A minibinder for an Abi family protein

The target is an Abi family protein from Lactiplantibacillus.

Target sequence: MEKQVDILFSRGLDITNSTEVRQKIENIGYFKLKGYCFPFYDQKDHFSSGITFDQVYESYVMDQKLHLCLLGLIVRVEAQVKSRLGSFLALKYGPLCYLDEDFFRASEYQSSFLNKMTDDEAKAENRHELYASHYRGTYENTFPIWVAFEMCSLGTLSKFFSDMKTADQKAFSRNIYGGVTNKRLENWLHYLTLVRNCCAHNSRTFKRSFATYPKFSSEDLEFCPNLATKSVFSALYILSKLCFSQNYYQSCIDELKADEQAYSHVSLHDWGFPDNWYDILK

Starting binder sequence: SKDEEVEKTLLKLLKNDLDAAEKFMIESGFSPATIALIMQIARKGGKNKFPTLTFVIRQWLKAKQ

Predicted starting complex, target first:
Amino acid sequence: MEKQVDILFSRGLDITNSTEVRQKIENIGYFKLKGYCFPFYDQKDHFSSGITFDQVYESYVMDQKLHLCLLGLIVRVEAQVKSRLGSFLALKYGPLCYLDEDFFRASEYQSSFLNKMTDDEAKAENRHELYASHYRGTYENTFPIWVAFEMCSLGTLSKFFSDMKTADQKAFSRNIYGGVTNKRLENWLHYLTLVRNCCAHNSRTFKRSFATYPKFSSEDLEFCPNLATKSVFSALYILSKLCFSQNYYQSCIDELKADEQAYSHVSLHDWGFPDNWYDILK
Amino acid sequence: SKDEEVEKTLLKLLKNDLDAAEKFMIESGFSPATIALIMQIARKGGKNKFPTLTFVIRQWLKAKQ
Repeated sequence: MEKQVDILFSRGLDITNSTEVRQKIENIGYFKLKGYCFPFYDQKDHFSSGITFDQVYESYVMDQKLHLCLLGLIVRVEAQVKSRLGSFLALKYGPLCYLDEDFFRASEYQSSFLNKMTDDEAKAENRHELYASHYRGTYENTFPIWVAFEMCSLGTLSKFFSDMKTADQKAFSRNIYGGVTNKRLENWLHYLTLVRNCCAHNSRTFKRSFATYPKFSSEDLEFCPNLATKSVFSALYILSKLCFSQNYYQSCIDELKADEQAYSHVSLHDWGFPDNWYDILK
Repeated sequence: SKDEEVEKTLLKLLKNDLDAAEKFMIESGFSPATIALIMQIARKGGKNKFPTLTFVIRQWLKAKQ
């Protein structure tokens, strides 16, 4: 621990209280903290002039706050999409729509979904999920679509939506999300999957560029160019359009505003936020 | 195992003789609702007919344990 503080200092990090820094490194873990050092380097293993430990530390703390905020919102949107899509498909095609390969755009998408369901069911039973045990013992074990979705990850749900016929994607998007196009909804579910997985693995979103571009209308992009970034801000904007619990969403961004004020050594610009982010998201 | 033999036999019958498959399911204790579902999938056909039948049959076999 003392050696690790000395290493950071020798790399050019401004350290004023080595005892406090050592305790923080002990609580975070040196390997994890190194991940937050890398964006502050101007050359291999050397900090840019004037970088303080407080900047590195607060980039980690703010990232933890954002992980929790994003996960809380994404869990709610996931549940909402599962519930609304399950009801929509059950009403239109019946509860066992996924057993008909003609429901999907291609036959291999149905077989892929059935295989994924088998894997997810095994995981649910290993975790002793009540709904998995109940249906296995009580209801002939042919899961209706809304139960199938309860076992799905967000990634599986995103892929299922992408594998639906285009007409059904469009009908769902227009009826449930008020004019969000099917192409944007498809892209947004995939983007949120990437963000969710990063947050759940406690991976760095500070100065991170995600693997795909979020899609927005040209009007939205003219109003807020930051929406075109592959960042956390784009995810929060998507969540503002998809999360039906407006009071919960508002409480999340209010807490983030307070966190921005409390952690003055970092800027939300490093997560893609414009100066007026609060007025945009509220 | 008995479950593997039931699956293999039923899939073979579903391929070759739907009336025999239905009789086998009745004799094996499949519920009327499960038999109706399996026969519907078998009669509709398609590229994934047998993967889909295998999925449903395995769900039933797991349920009776």

All structures here are predicted, and every verdict on binding comes from scoring their interfaces, not from measurement.

The first step makes the mutation T52A in helix 4 of the binder, where threonine rests against target L99 and hydrogen-bonds to target Q110. The change is computed to be unfavorable, and the starting design remains the current lead. The variant cannot be placed reliably on the target. Alanine lacks both the hydroxyl and the branching methyl of threonine, so it probably gives up polar and nonpolar contact together.

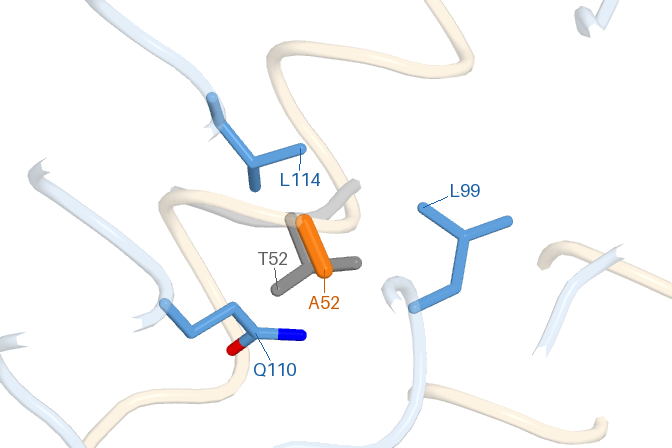
T52A beside target L99, Q110 and L114, with the old side chain gray, the new one orange and target residues blue. Only one of the repeated predictions is pictured each time, with dashes for its possible hydrogen bonds; the description keeps to bonds found in a majority of the models.

K62Q replaces a helix 4 lysine that lies against target R136, positive charge beside positive charge. The result is about level by the score, and the mutation is not kept. Glutamine hydrogen-bonds to R136. The apparent repulsion may have cost little, perhaps because both side chains are flexible and screened by water.

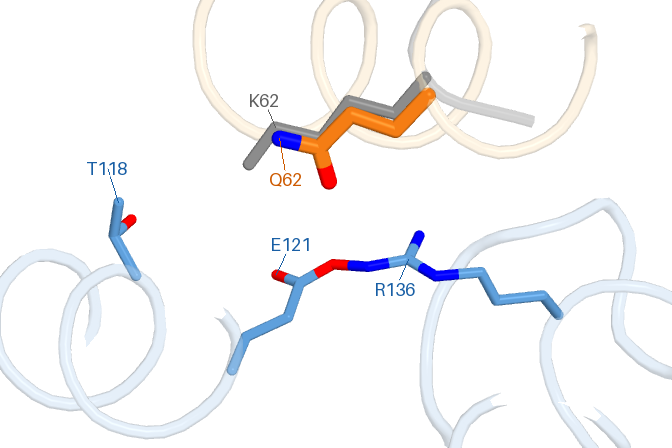
K62Q with target T118, E121 and R136.

The next step combines S31R, K44R, N48R and T52Q. Binder S31, in a loop, grazes target E140, while K44 in helix 3 forms salt bridges with target D100 and D102. The binder's loop residue N48 hydrogen-bonds to target E101, S107 and Q110, sharing the last with T52. The set is predicted to impair binding severely and is dropped. No dependable bound arrangement emerges. Longer side chains at 48 and 52 could disrupt the close polar network around Q110, though no single mutation can be blamed.

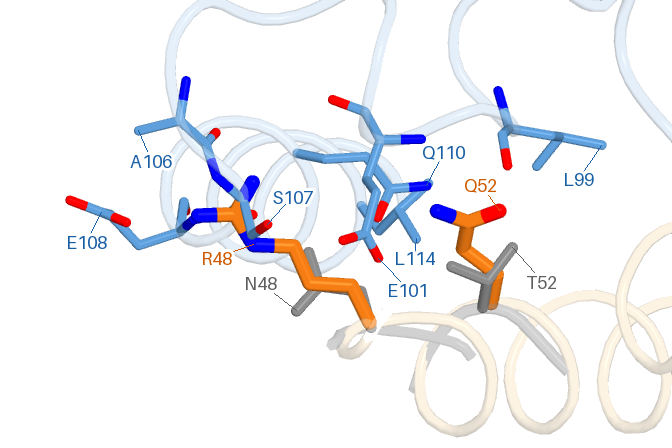
N48R and T52Q overlaid on the earlier design's pose, near target L99, E101, S107 and Q110.

G46Y, N48L, V56W and W60Y follow together. Besides the hydrogen-bonding N48, they replace a loop glycine that skims target E101, a helix 4 valine against target L99, and a tryptophan with no consistent partner. This variant is far inferior by the score and is set aside. Its position on the target is uncertain. Leucine cannot make the side-chain hydrogen bonds of asparagine, and tryptophan may be too large for the space beside L99.

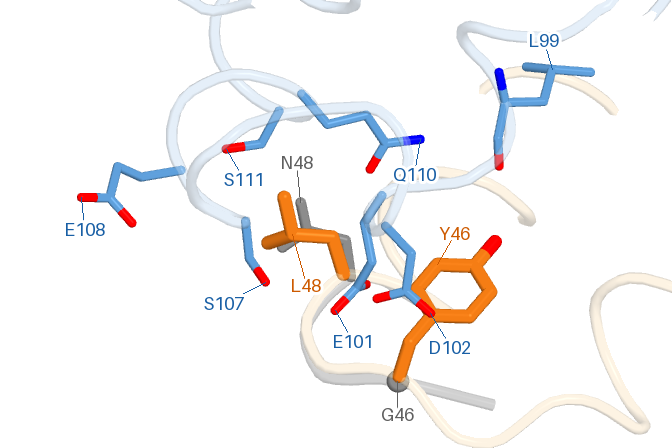
N48L and G46Y overlaid on the earlier design's pose, near target E101, D102, S107 and Q110.

Q59R changes a helix 4 glutamine that hydrogen-bonds to target E121. It is predicted to improve binding greatly, and the variant becomes the current lead. Arginine forms a salt bridge with E121, hydrogen-bonds to the backbone of target N141, and lies against N141 and F143. Binder A33 now meets target T138 and Y139, and binder L37 also reaches Y139, although binder A63 loses its packing with N141. The long side chain and broad charged tip of arginine seem to let it engage the acid and the neighboring target loop at once.

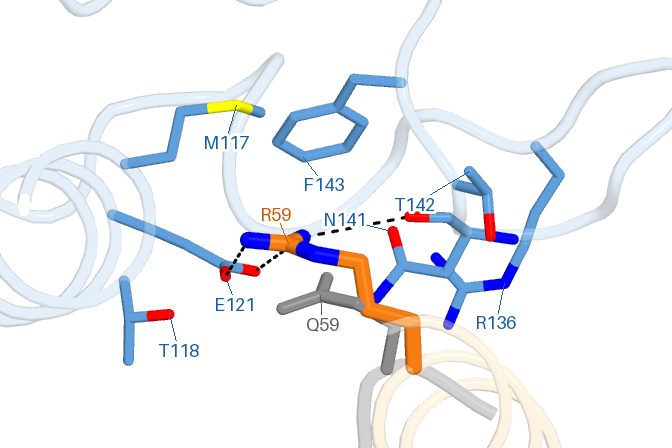
Q59R among target E121, N141, T142 and F143.

On this background come G45D, G46S, V56A and K64R. Binder G45 and K64 have no lasting target contact, G46 brushes target E101, and V56 leans on target L99. The combination is computed to be strongly unfavorable and is discarded. With no trustworthy model of the complex, the cause is open: alanine may cover L99 poorly, or the loop may need backbone shapes that glycine adopts most easily.

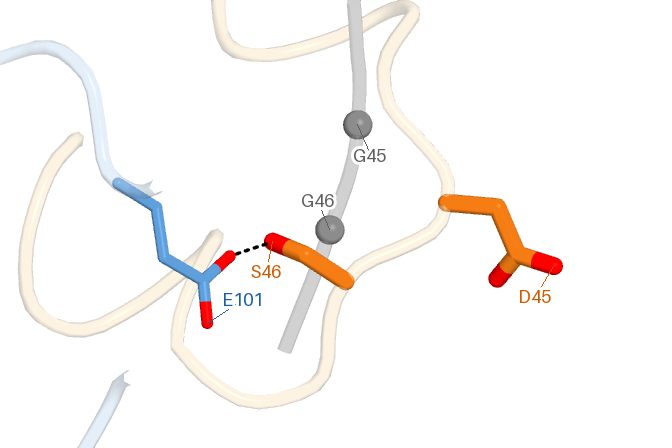
G46S and G45D near target E101.

A63S adds a hydroxyl to a helix 4 alanine that touches target R136. Predicted binding is essentially unchanged, so the current lead keeps alanine. Serine contacts target R136 and N141, and binder S31 settles against target E140, but these additions appear to count for little.

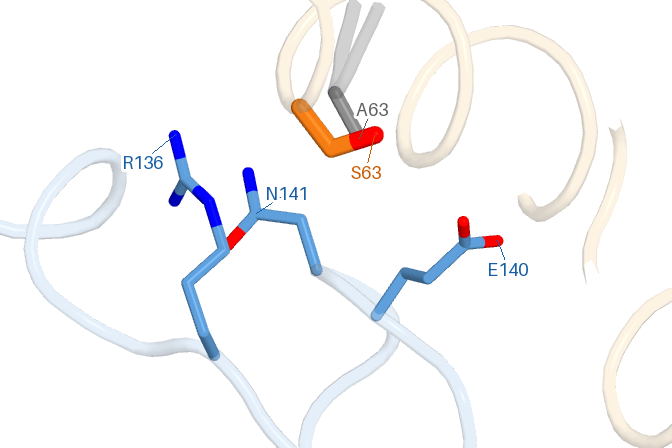
A63S with target R136, E140 and N141.

The next step joins A63S to F24L, S31K and A33P. In the current lead, F24 in helix 2 has no regular target partner, S31 hydrogen-bonds to target E140, and A33 in helix 3 sits against target T138 and Y139. The variant is superior by the score, and all four mutations join R59 in the current lead. K31 lies along E140 and makes a backbone hydrogen bond with it, while P33 keeps the contacts of alanine. L24 still has no partner, and S63 only skims the target. Binder F55 trades target M117 for F143. Proline may stiffen the start of helix 3 against the target loop, but the credit cannot be assigned, beyond noting that A63S alone was neutral.

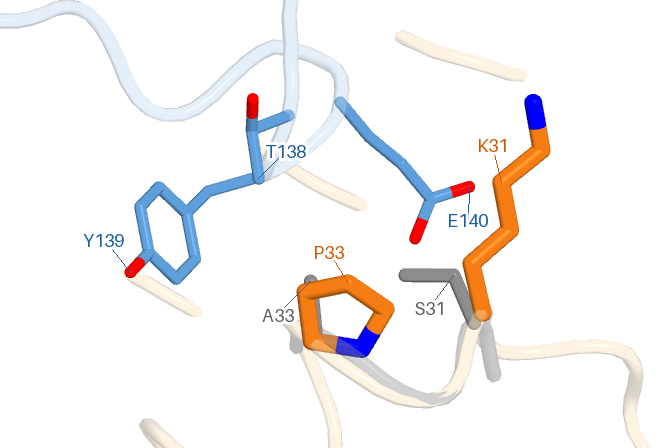
A33P and S31K beside target T138, Y139 and E140.

L61Q alters a helix 4 leucine that makes no sustained contact with the target. The mutation is computed to be neutral and is not carried forward. Glutamine finds no partner either, which probably explains the tolerance. Elsewhere, binder S63 gains hydrogen bonds to target R136 and N141, while binder W60 loses one to target E140.

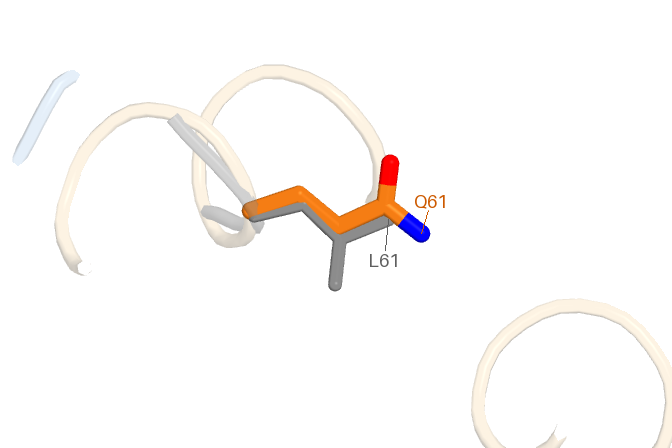
L61Q, with no target residue close enough to be drawn.

K31L, L37Q, V56M and S63Y are then made together. Binder K31 engages target E140, L37 in helix 3 nestles among target L96, L99 and Y139, V56 touches L99, and S63 grazes target R136, E140 and N141. The set is predicted to impair binding sharply, and the current lead stands. Y63 gains hydrogen bonds to target E121, R136 and N141, and M56 still meets L99. However, Q37 hardly reaches the two leucines, L31 lacks the hydrogen bond to E140, and binder P33 shifts from target T138 and Y139 to E140. A plausible reading is that the new polar contacts cannot repay the loss of nonpolar packing along helix 3.

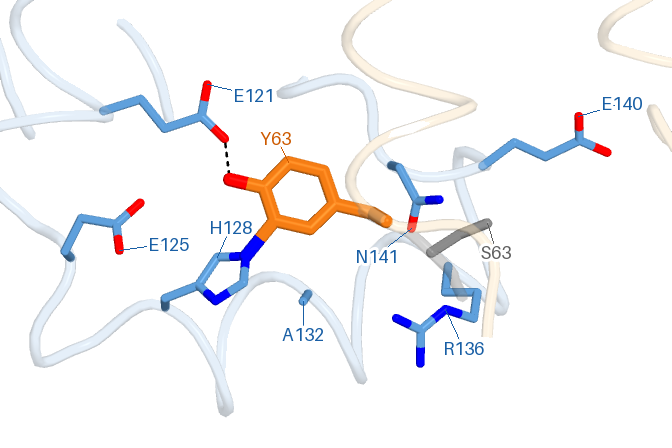
S63Y with target E121, R136, E140 and N141.

Another step brings K31H, T34H, N48S and V56S. Binder K31 and T34 both hydrogen-bond to target E140, N48 links target E101, S107 and Q110, and V56 covers target L99. By the score the variant is far inferior, and it is not retained. The prediction settles on no clear binding mode. Serine may be too short for the network at 48 and too polar at 56, and the histidines could also disturb the contacts with E140.

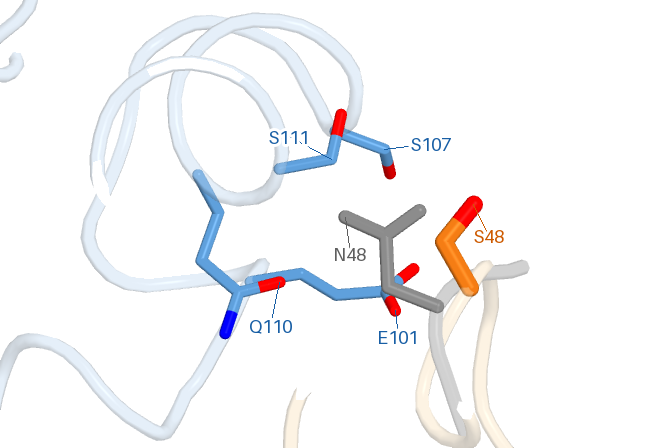
N48S overlaid on the earlier design's pose, near target E101, S107, Q110 and S111.

K31S, R59K, K64R and Q65R come next. Binder K31 contacts target E140, and R59 now spans target E121, A132, N141, T142 and F143. Binder K64 and Q65 only brush target E140 and R136, respectively. These mutations are computed to be highly unfavorable and are left behind. K59 keeps the salt bridge to E121 but none of arginine's other contacts, and binder K62 loses its own bridge to E121. S31 hydrogen-bonds to E140, while R64 and R65 find no stable partners. Although the step does not isolate position 59, it suggests that positive charge alone is insufficient there.

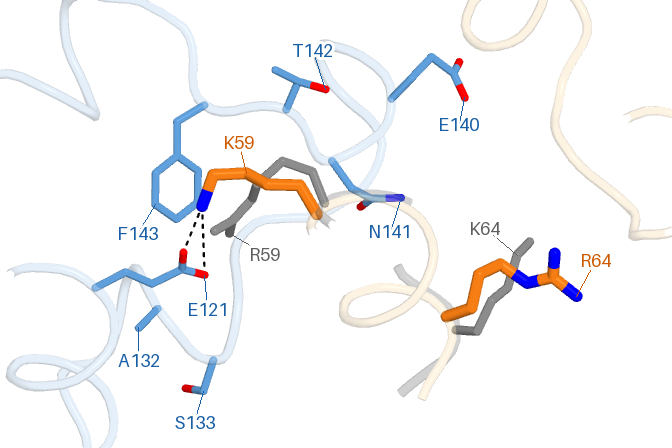
R59K and K64R with target E121, A132, E140, N141 and F143.

P33E replaces the binder proline that rests on target T138 and Y139. It is predicted to impair binding, so proline stays. Glutamate touches the same residues, so the local contacts do not explain the result. Lost rigidity or a negative charge near target E140 may contribute. Farther away, binder F55 slips from target F143 back to M117, and binder R59 loses target T142.

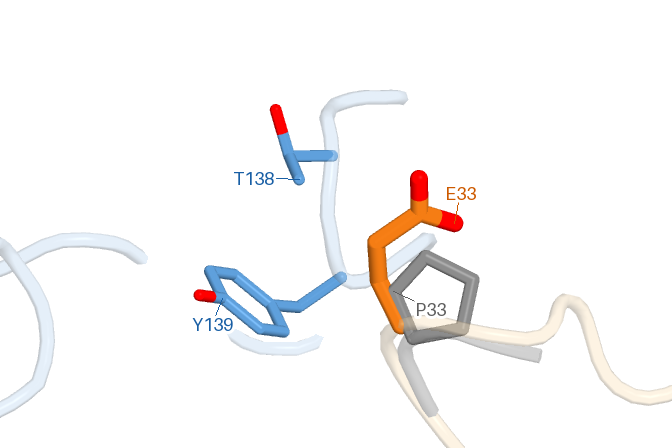
P33E beside target T138 and Y139.

L37F enlarges the binder leucine seated among target L96, L99 and Y139. The variant is far inferior by the score, and leucine is retained. No convincing docked structure is obtained. Since phenylalanine is also hydrophobic, the likely difficulty is shape: a rigid ring may not fit where a smaller, branched side chain does.

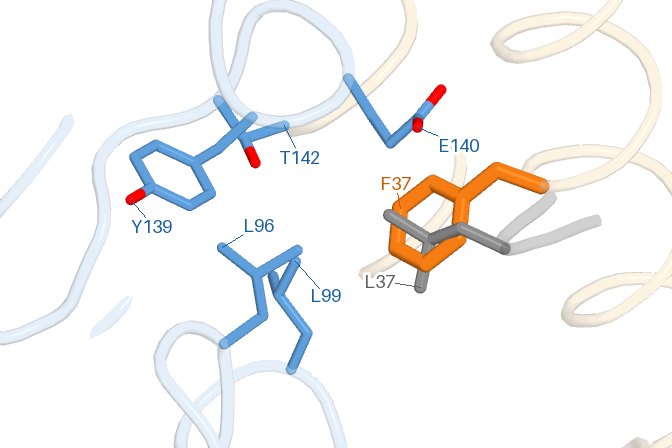
L37F among target L96, L99 and Y139.

The best design overall carries F24L, S31K, A33P, Q59R and A63S. It is predicted to bind far better than the starting design, and its interface is modelled with confidence.

Final binder sequence: SKDEEVEKTLLKLLKNDLDAAEKLMIESGFKPPTIALIMQIARKGGKNKFPTLTFVIRRWLKSKQ

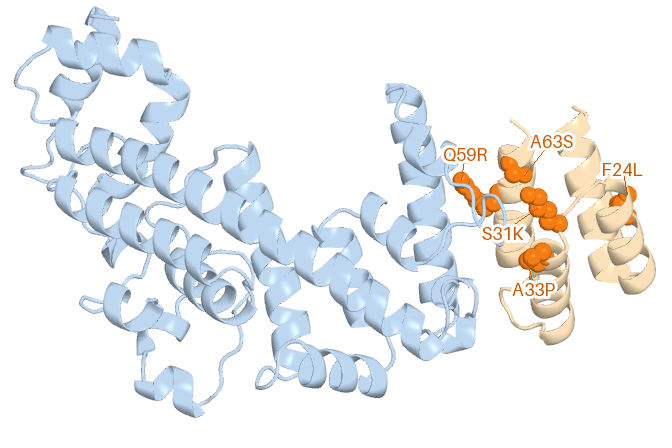
The final complex, with the target pale blue, the binder pale orange and side chains that differ from the start as orange spheres.

The predictions favor a binder that covers the target's nonpolar patch closely and secures the polar groups around it. Binder L37, T52, F55 and V56 surround target L99, with leucine preferred over phenylalanine at 37 and threonine over alanine at 52. On one flank, binder K44 pairs with target D100 and D102, and the short amide of N48 bonds to target S107 and Q110. On the other, arginine at 59 gives the clearest predicted gain, linking target E121 to the loop around N141. Binder K31, P33 and T34 meet that loop at target T138 to E140, where proline is preferred over glutamate at 33.

The substitutions tried singly at binder positions 61, 62 and 63 make little computed difference, even when they add hydrogen bonds. The predictions argue against an aromatic ring at 37, truncation at 52 and an acid at 33. They also caution against a polar residue at 37, lysine at 59, and replacing N48, V56 or the loop glycines, though that evidence comes only from combined mutations.